The surface this nanobody covers on RecX, a regulatory protein from Flavobacteriaceae, is mostly helical and mixes exposed aromatic rings with charged side chains, many of them basic. All the structures and binding effects described here are predicted by computation, and none is measured.

The target sequence is: MRMIPEARDQIVTHLIQENYLNEERFAKSFARGKFRIKKWGRNRIINELKFRAISKHNIKTALAEIKESDYLETLDRLAENRLDNIKEANVQKRKRKLADYLLYRGWESHLVYGKIKELIK

The starting nanobody is: QVQLQESGGGLVQPGGSLRLSCAASGDVDSIEEMGWYRQSPGKQRELVATIIGGDITYHVYSVKGRFTISRENAKNAWYLQMNSLKPEDTGVYYCHALDSYDRDSWGQGTQVTVSS

Numbering runs sequentially along each chain, without an antibody scheme. At the start, the binder's CDR2 covers target F26, acidic residues in CDR1 and CDR3 meet target K34, K38 and R52, and the framework reaches target F51. Each variant is built on the best design so far, the incumbent, and compared with it.

The first change, E33->S in CDR1, is predicted to weaken binding sharply. Binder E33 lies against target R52 and forms a salt bridge with it, whereas the serine variant yields no reliable complex. Serine is short and neutral, so the lost charge pair is a likely cause.

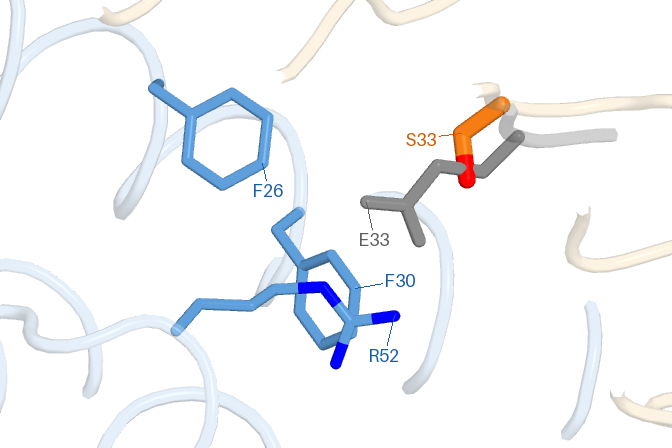
E33->S is shown near target F26, F30 and R52, with the old side chain gray, the new one orange and target residues blue. Here and below, any dashes link polar atoms that lie close in one sampled model; the text counts only contacts that most of the models share.

The E33->Q/S100->F variant is a far worse predicted binder than the incumbent, and its placement is uncertain. Glutamine keeps the length of E33 but cannot form a salt bridge with target R52. Phenylalanine adds bulk in CDR3, where the S100 backbone hydrogen-bonds to target K38. Either change could be responsible.

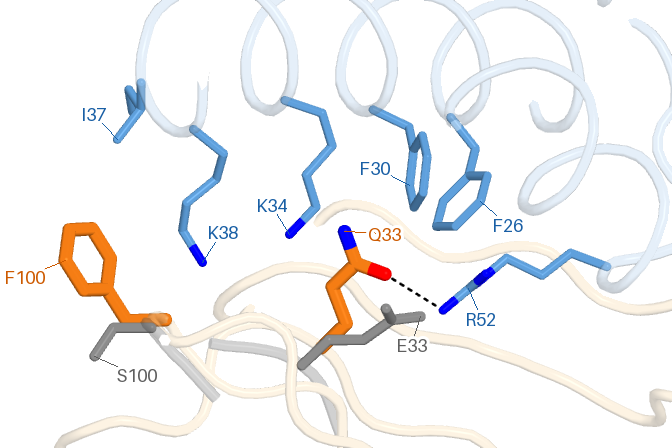
E33->Q/S100->F is shown with target F26, F30, K34, I37, K38 and R52.

There is reason to expect that D104->N in CDR3 makes binding neither appreciably stronger nor weaker. Neither side chain keeps a lasting contact with the target, which probably explains why the charge is dispensable. The starting design remains the incumbent.

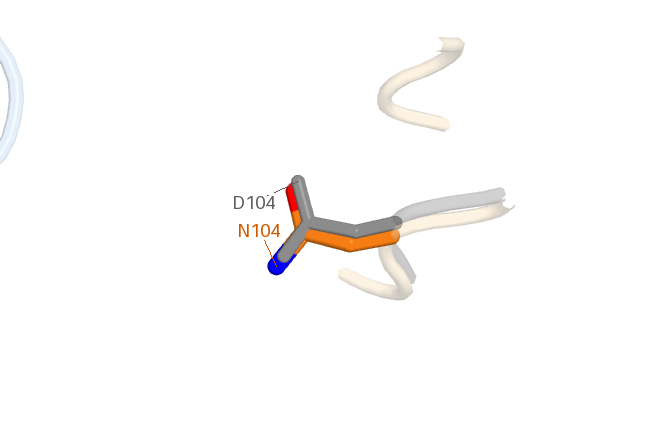
D104->N is shown, with no target residue near enough to draw.

With I56->L in CDR2, predicted binding is enhanced. Isoleucine touches target F26 and S29, while leucine here touches only F26. Moving the branch away from the backbone may fit the ring better, though the contacts alone do not explain the gain. L56 is carried forward.

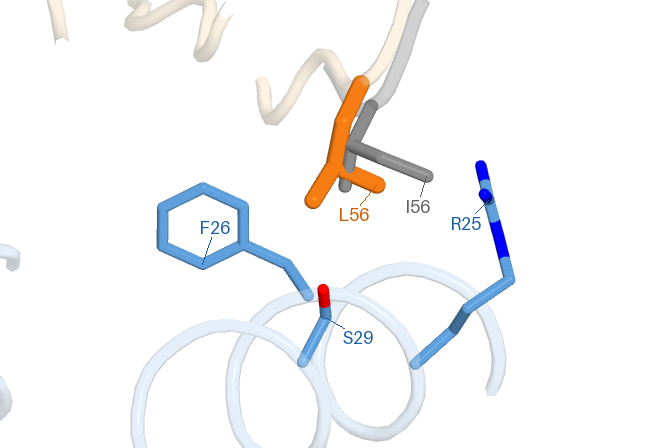
I56->L is shown beside target R25, F26 and S29.

Relative to the new incumbent, L56->P seems to strongly disfavor the modelled complex. The leucine rests against target F26, and with proline no dependable binding arrangement emerges. Proline has less reach and restricts the backbone, so it may both lose the ring and distort CDR2.

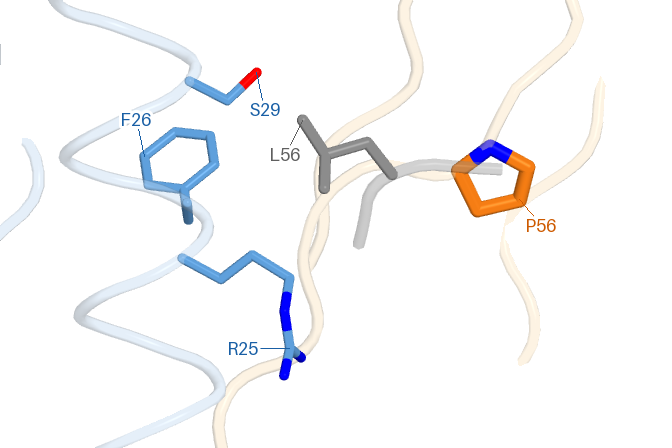
L56->P is shown beside target R25, F26 and S29.

The triple change T50->F/T57->S/Y58->D is predicted to weaken binding greatly. In the incumbent's CDR2, T50 touches target F26 and T57 only grazes N22 and R25. Binder Y58 lies against target E23, F26 and I54 and hydrogen-bonds to E23. Aspartate there would remove a ring and bring like charges together, but the variant has no trustworthy structure and this comparison cannot separate the changes.

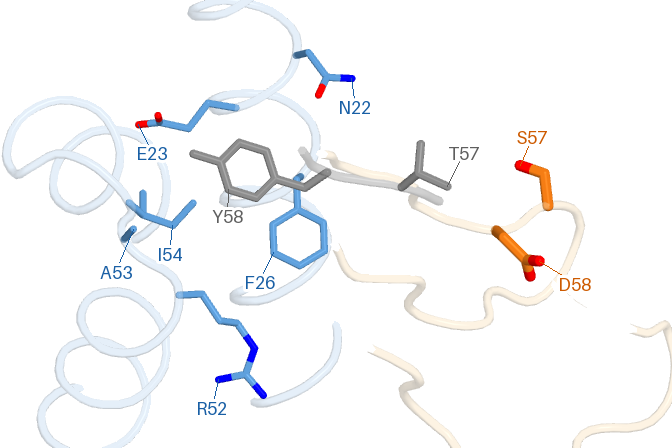
Y58->D and T57->S are laid onto the earlier design's pose, with target N22, E23, F26, R52, A53 and I54.

Taken alone, T50->F also gives a far worse predicted binder, again without a settled complex. Threonine already reaches target F26, so a ring probably has no room. This change is enough to account for the preceding loss, leaving the effects of its two companions unknown.

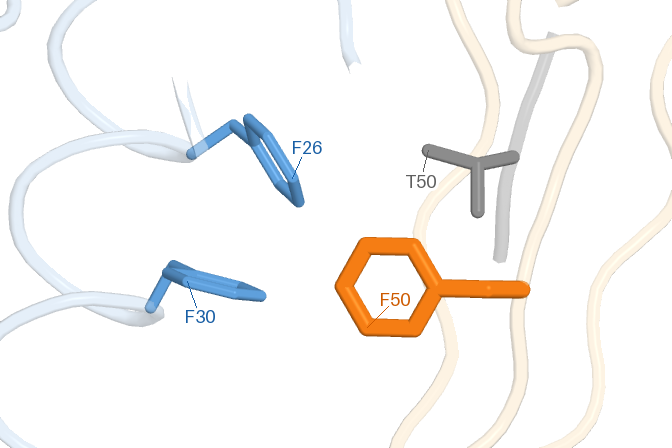
T50->F is shown with target F26 and F30.

We can expect D102->I in CDR3 to leave binding about the same. Aspartate forms a salt bridge with target K38 and both touches and hydrogen-bonds to W40. Isoleucine instead nestles among target W40, R44, Y104 and R105, with a backbone hydrogen bond to Y104. Elsewhere, binder S100 loses its backbone bond to K38, while binder E32, Y61 and L98 gain contacts with target K38, L15 and W40, respectively. Gains and losses appear to cancel, and the incumbent stays.

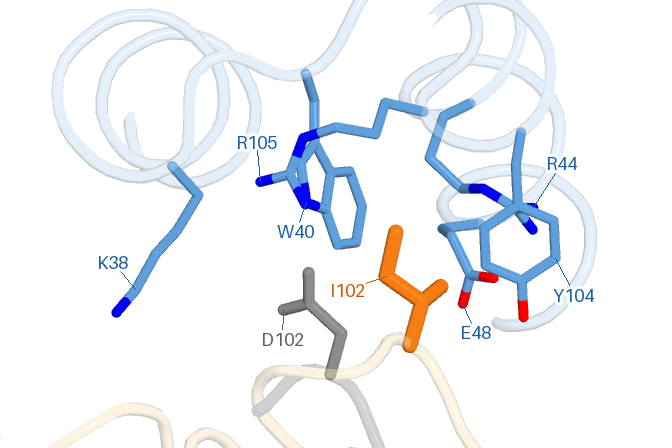
D102->I is shown among target K38, W40, R44, E48, Y104 and R105.

With E32->D/D102->I/D104->N, modelled binding is enhanced. In CDR1, the salt bridge from position 32 switches from target K34 to K38. Binder I102 makes the same contacts as in the previous variant, and N104 stays clear of the target. Binder Y58 loses its hydrogen bond to target E23 but meets N22, which also bonds to the binder's H59 backbone. Binder Y61 again gains L15, and S100 again loses its bond to K38.

Plausibly D32 takes over the lysine that D102 gives up, freeing position 102 for nonpolar contact. E32->D is not tested alone, however, so the gain belongs to the combination. All three changes are carried forward.

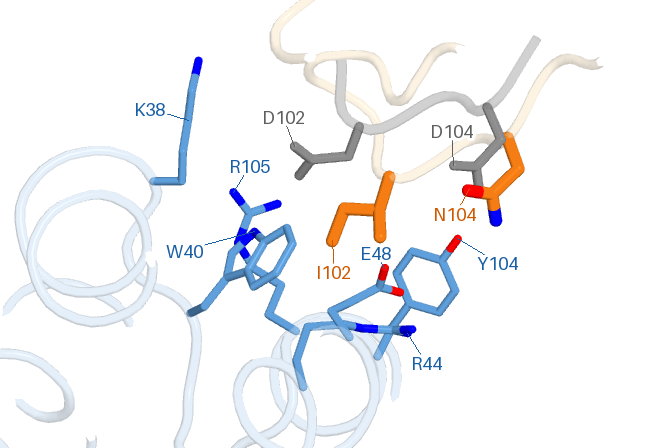
D102->I and D104->N are shown with target K38, W40, R44, E48, Y104 and R105.

Against this incumbent, Y58->E/I102->E seems to disfavor the complex heavily, and the prediction finds no convincing fit. Binder Y58 covers target N22, E23, F26 and I54, while I102 sits in the patch around target W40 and Y104. Both changes put a charge in place of a largely nonpolar contact, and E58 might also repel E23. Their shares cannot be separated.

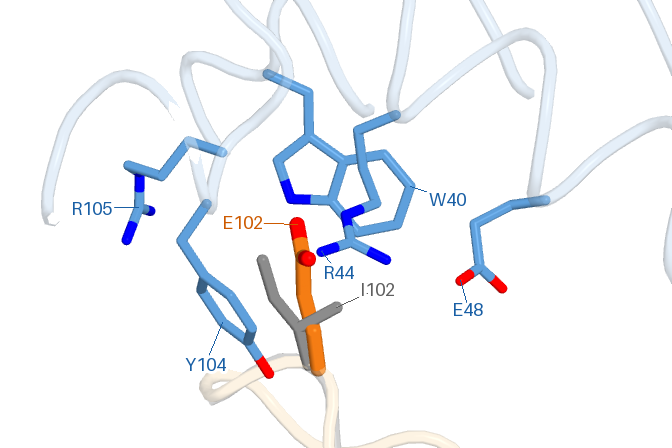
I102->E is laid onto the earlier design's pose, with target W40, R44, E48, Y104 and R105.

The reversion I102->D is predicted to weaken binding. Aspartate regains its bonds to target K38 and W40 and adds a backbone bond to R44, but gives up Y104 and R105. The earlier hydrogen bonds from binder Y58 and S100 return. Meanwhile D32 loses its salt bridge to K38, and binder L56 and Y58 lose contact with target S29 and N22, respectively. The two aspartates may compete for one lysine, which would explain why isoleucine is favored here yet makes little difference alongside E32. I102 stays.

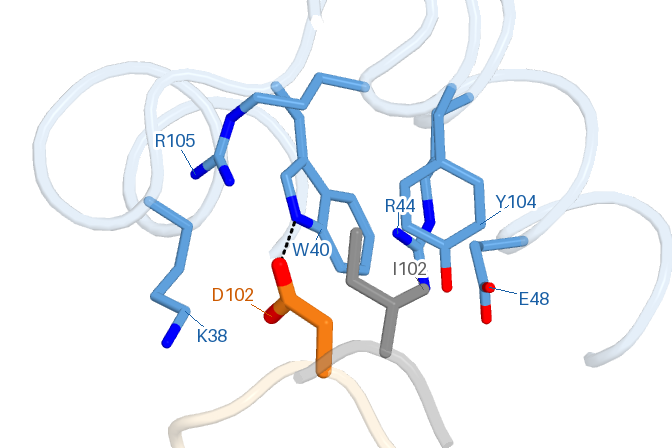
I102->D is shown among target K38, W40, R44, E48, Y104 and R105.

The Y58->N/L98->F/S100->I variant is a much poorer predicted binder, with no well-defined complex. Asparagine removes the ring that spans target F26 and I54. In CDR3, phenylalanine enlarges a side chain already touching target W40, and isoleucine replaces a serine that only brushes K38. Lost contact and crowding are both plausible.

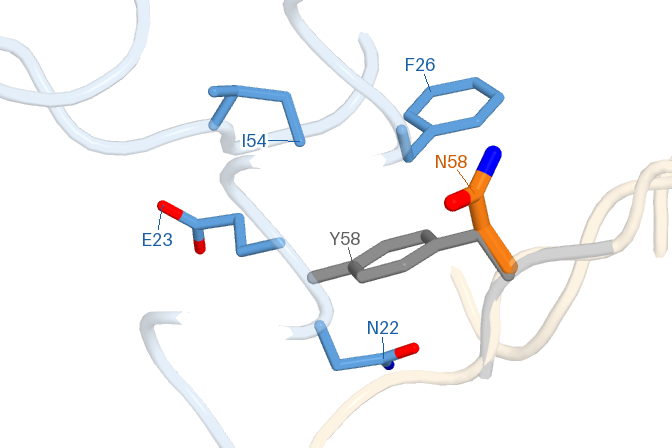
Y58->N is laid onto the earlier design's pose, with target N22, E23, F26 and I54.

There is reason to expect that I52->F/Y58->K/L98->Q makes binding far weaker. Binder I52 in CDR2 sits against target F26 and F30, where a ring may be too large. Lysine lacks the flat face of Y58, and glutamine makes the contact with target W40 more polar. The variant cannot be placed reliably, and no single change can be blamed.

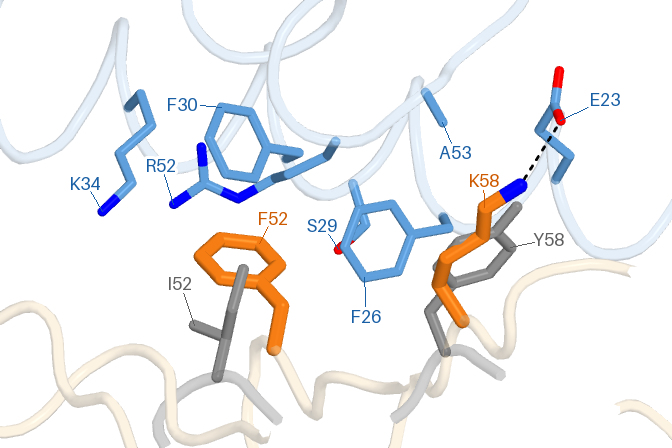
Y58->K and I52->F are shown with target E23, F26, S29, F30, K34, R52 and A53.

With L98->Y alone, predicted binding is greatly diminished and the binder's position becomes uncertain. Leucine touches target W40, and a long, rigid tyrosine may not fit the same space. Crowding could likewise apply to the earlier phenylalanine, though hardly to glutamine, whose drawback, if any, would more likely be polarity.

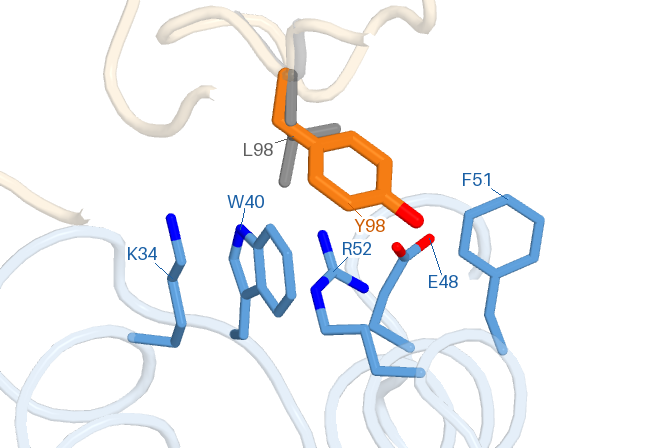
L98->Y is laid onto the earlier design's pose, with target K34, W40, E48, F51 and R52.

Relative to the incumbent, I52->V seems to favor the modelled complex. Valine is one carbon smaller and keeps the contacts with target F26 and F30. The unchanged partners do not explain the gain, but a smaller side chain may let CDR2 settle more easily against the rings. V52 is carried forward.

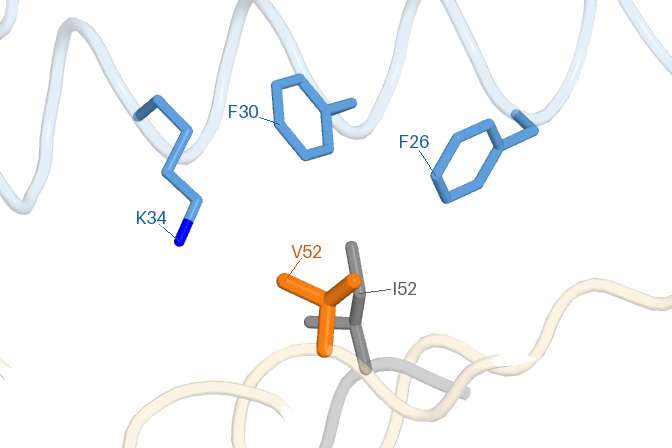
I52->V is shown with target F26, F30 and K34.

The pair E33->D/Y101->I is predicted to strengthen binding. Binder E33 forms a salt bridge with target R52, whereas D33 bridges both R52 and K34, the lysine that position 32 released earlier. In CDR3, Y101 only skims target Y104, and I101 skims Y104 and R105. The added bridge is an attractive explanation, but neither change is isolated. Both are kept.

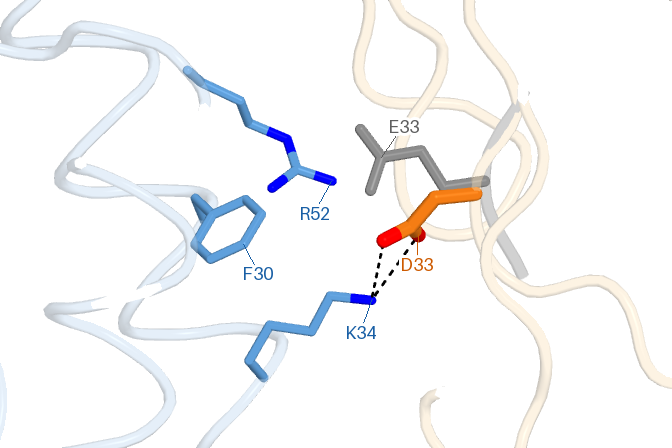
E33->D is shown with target F30, K34 and R52.

The best design overall therefore carries E32->D/E33->D/I52->V/I56->L/Y101->I/D102->I/D104->N. It is predicted to bind far better than the start, and its interface is modelled with confidence.

Its sequence is: QVQLQESGGGLVQPGGSLRLSCAASGDVDSIDDMGWYRQSPGKQRELVATIVGGDLTYHVYSVKGRFTISRENAKNAWYLQMNSLKPEDTGVYYCHALDSIIRNSWGQGTQVTVSS

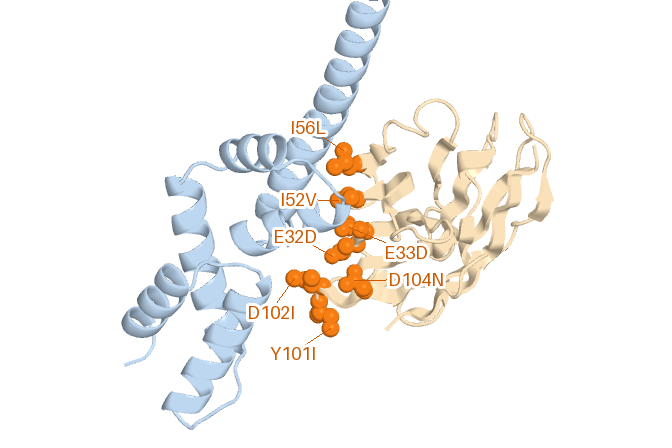
The final complex is shown with the target pale blue, the binder pale orange and the side chains that differ from the start as orange spheres.

For this target, the predictions favor acidic side chains facing the basic residues and modestly sized ones facing the aromatic rings. Binder D33 pairs with target K34 and R52, and D32 pairs with K38. Around target F26 and F30, the favored set is a small threonine at binder position 50, valine at 52 and leucine at 56. Binder L98 and I102 supply aliphatic contact to target W40, with isoleucine at 102 preferred once D32 serves K38. Binder Y58 is worth keeping, although every loss on replacing it involves other changes too. The framework contributes through Y37 and W106 at target F51, L47 at R52, Y61 at L15, E18 and N19, and K64 at N22, none of them tested by substitution.

The predictions argue against removing the charge at binder position 33, placing a large ring at 50 or 98, putting proline at 56, or returning aspartate to 102 in the presence of D32. Position 104, away from the interface, accepts either aspartate or asparagine.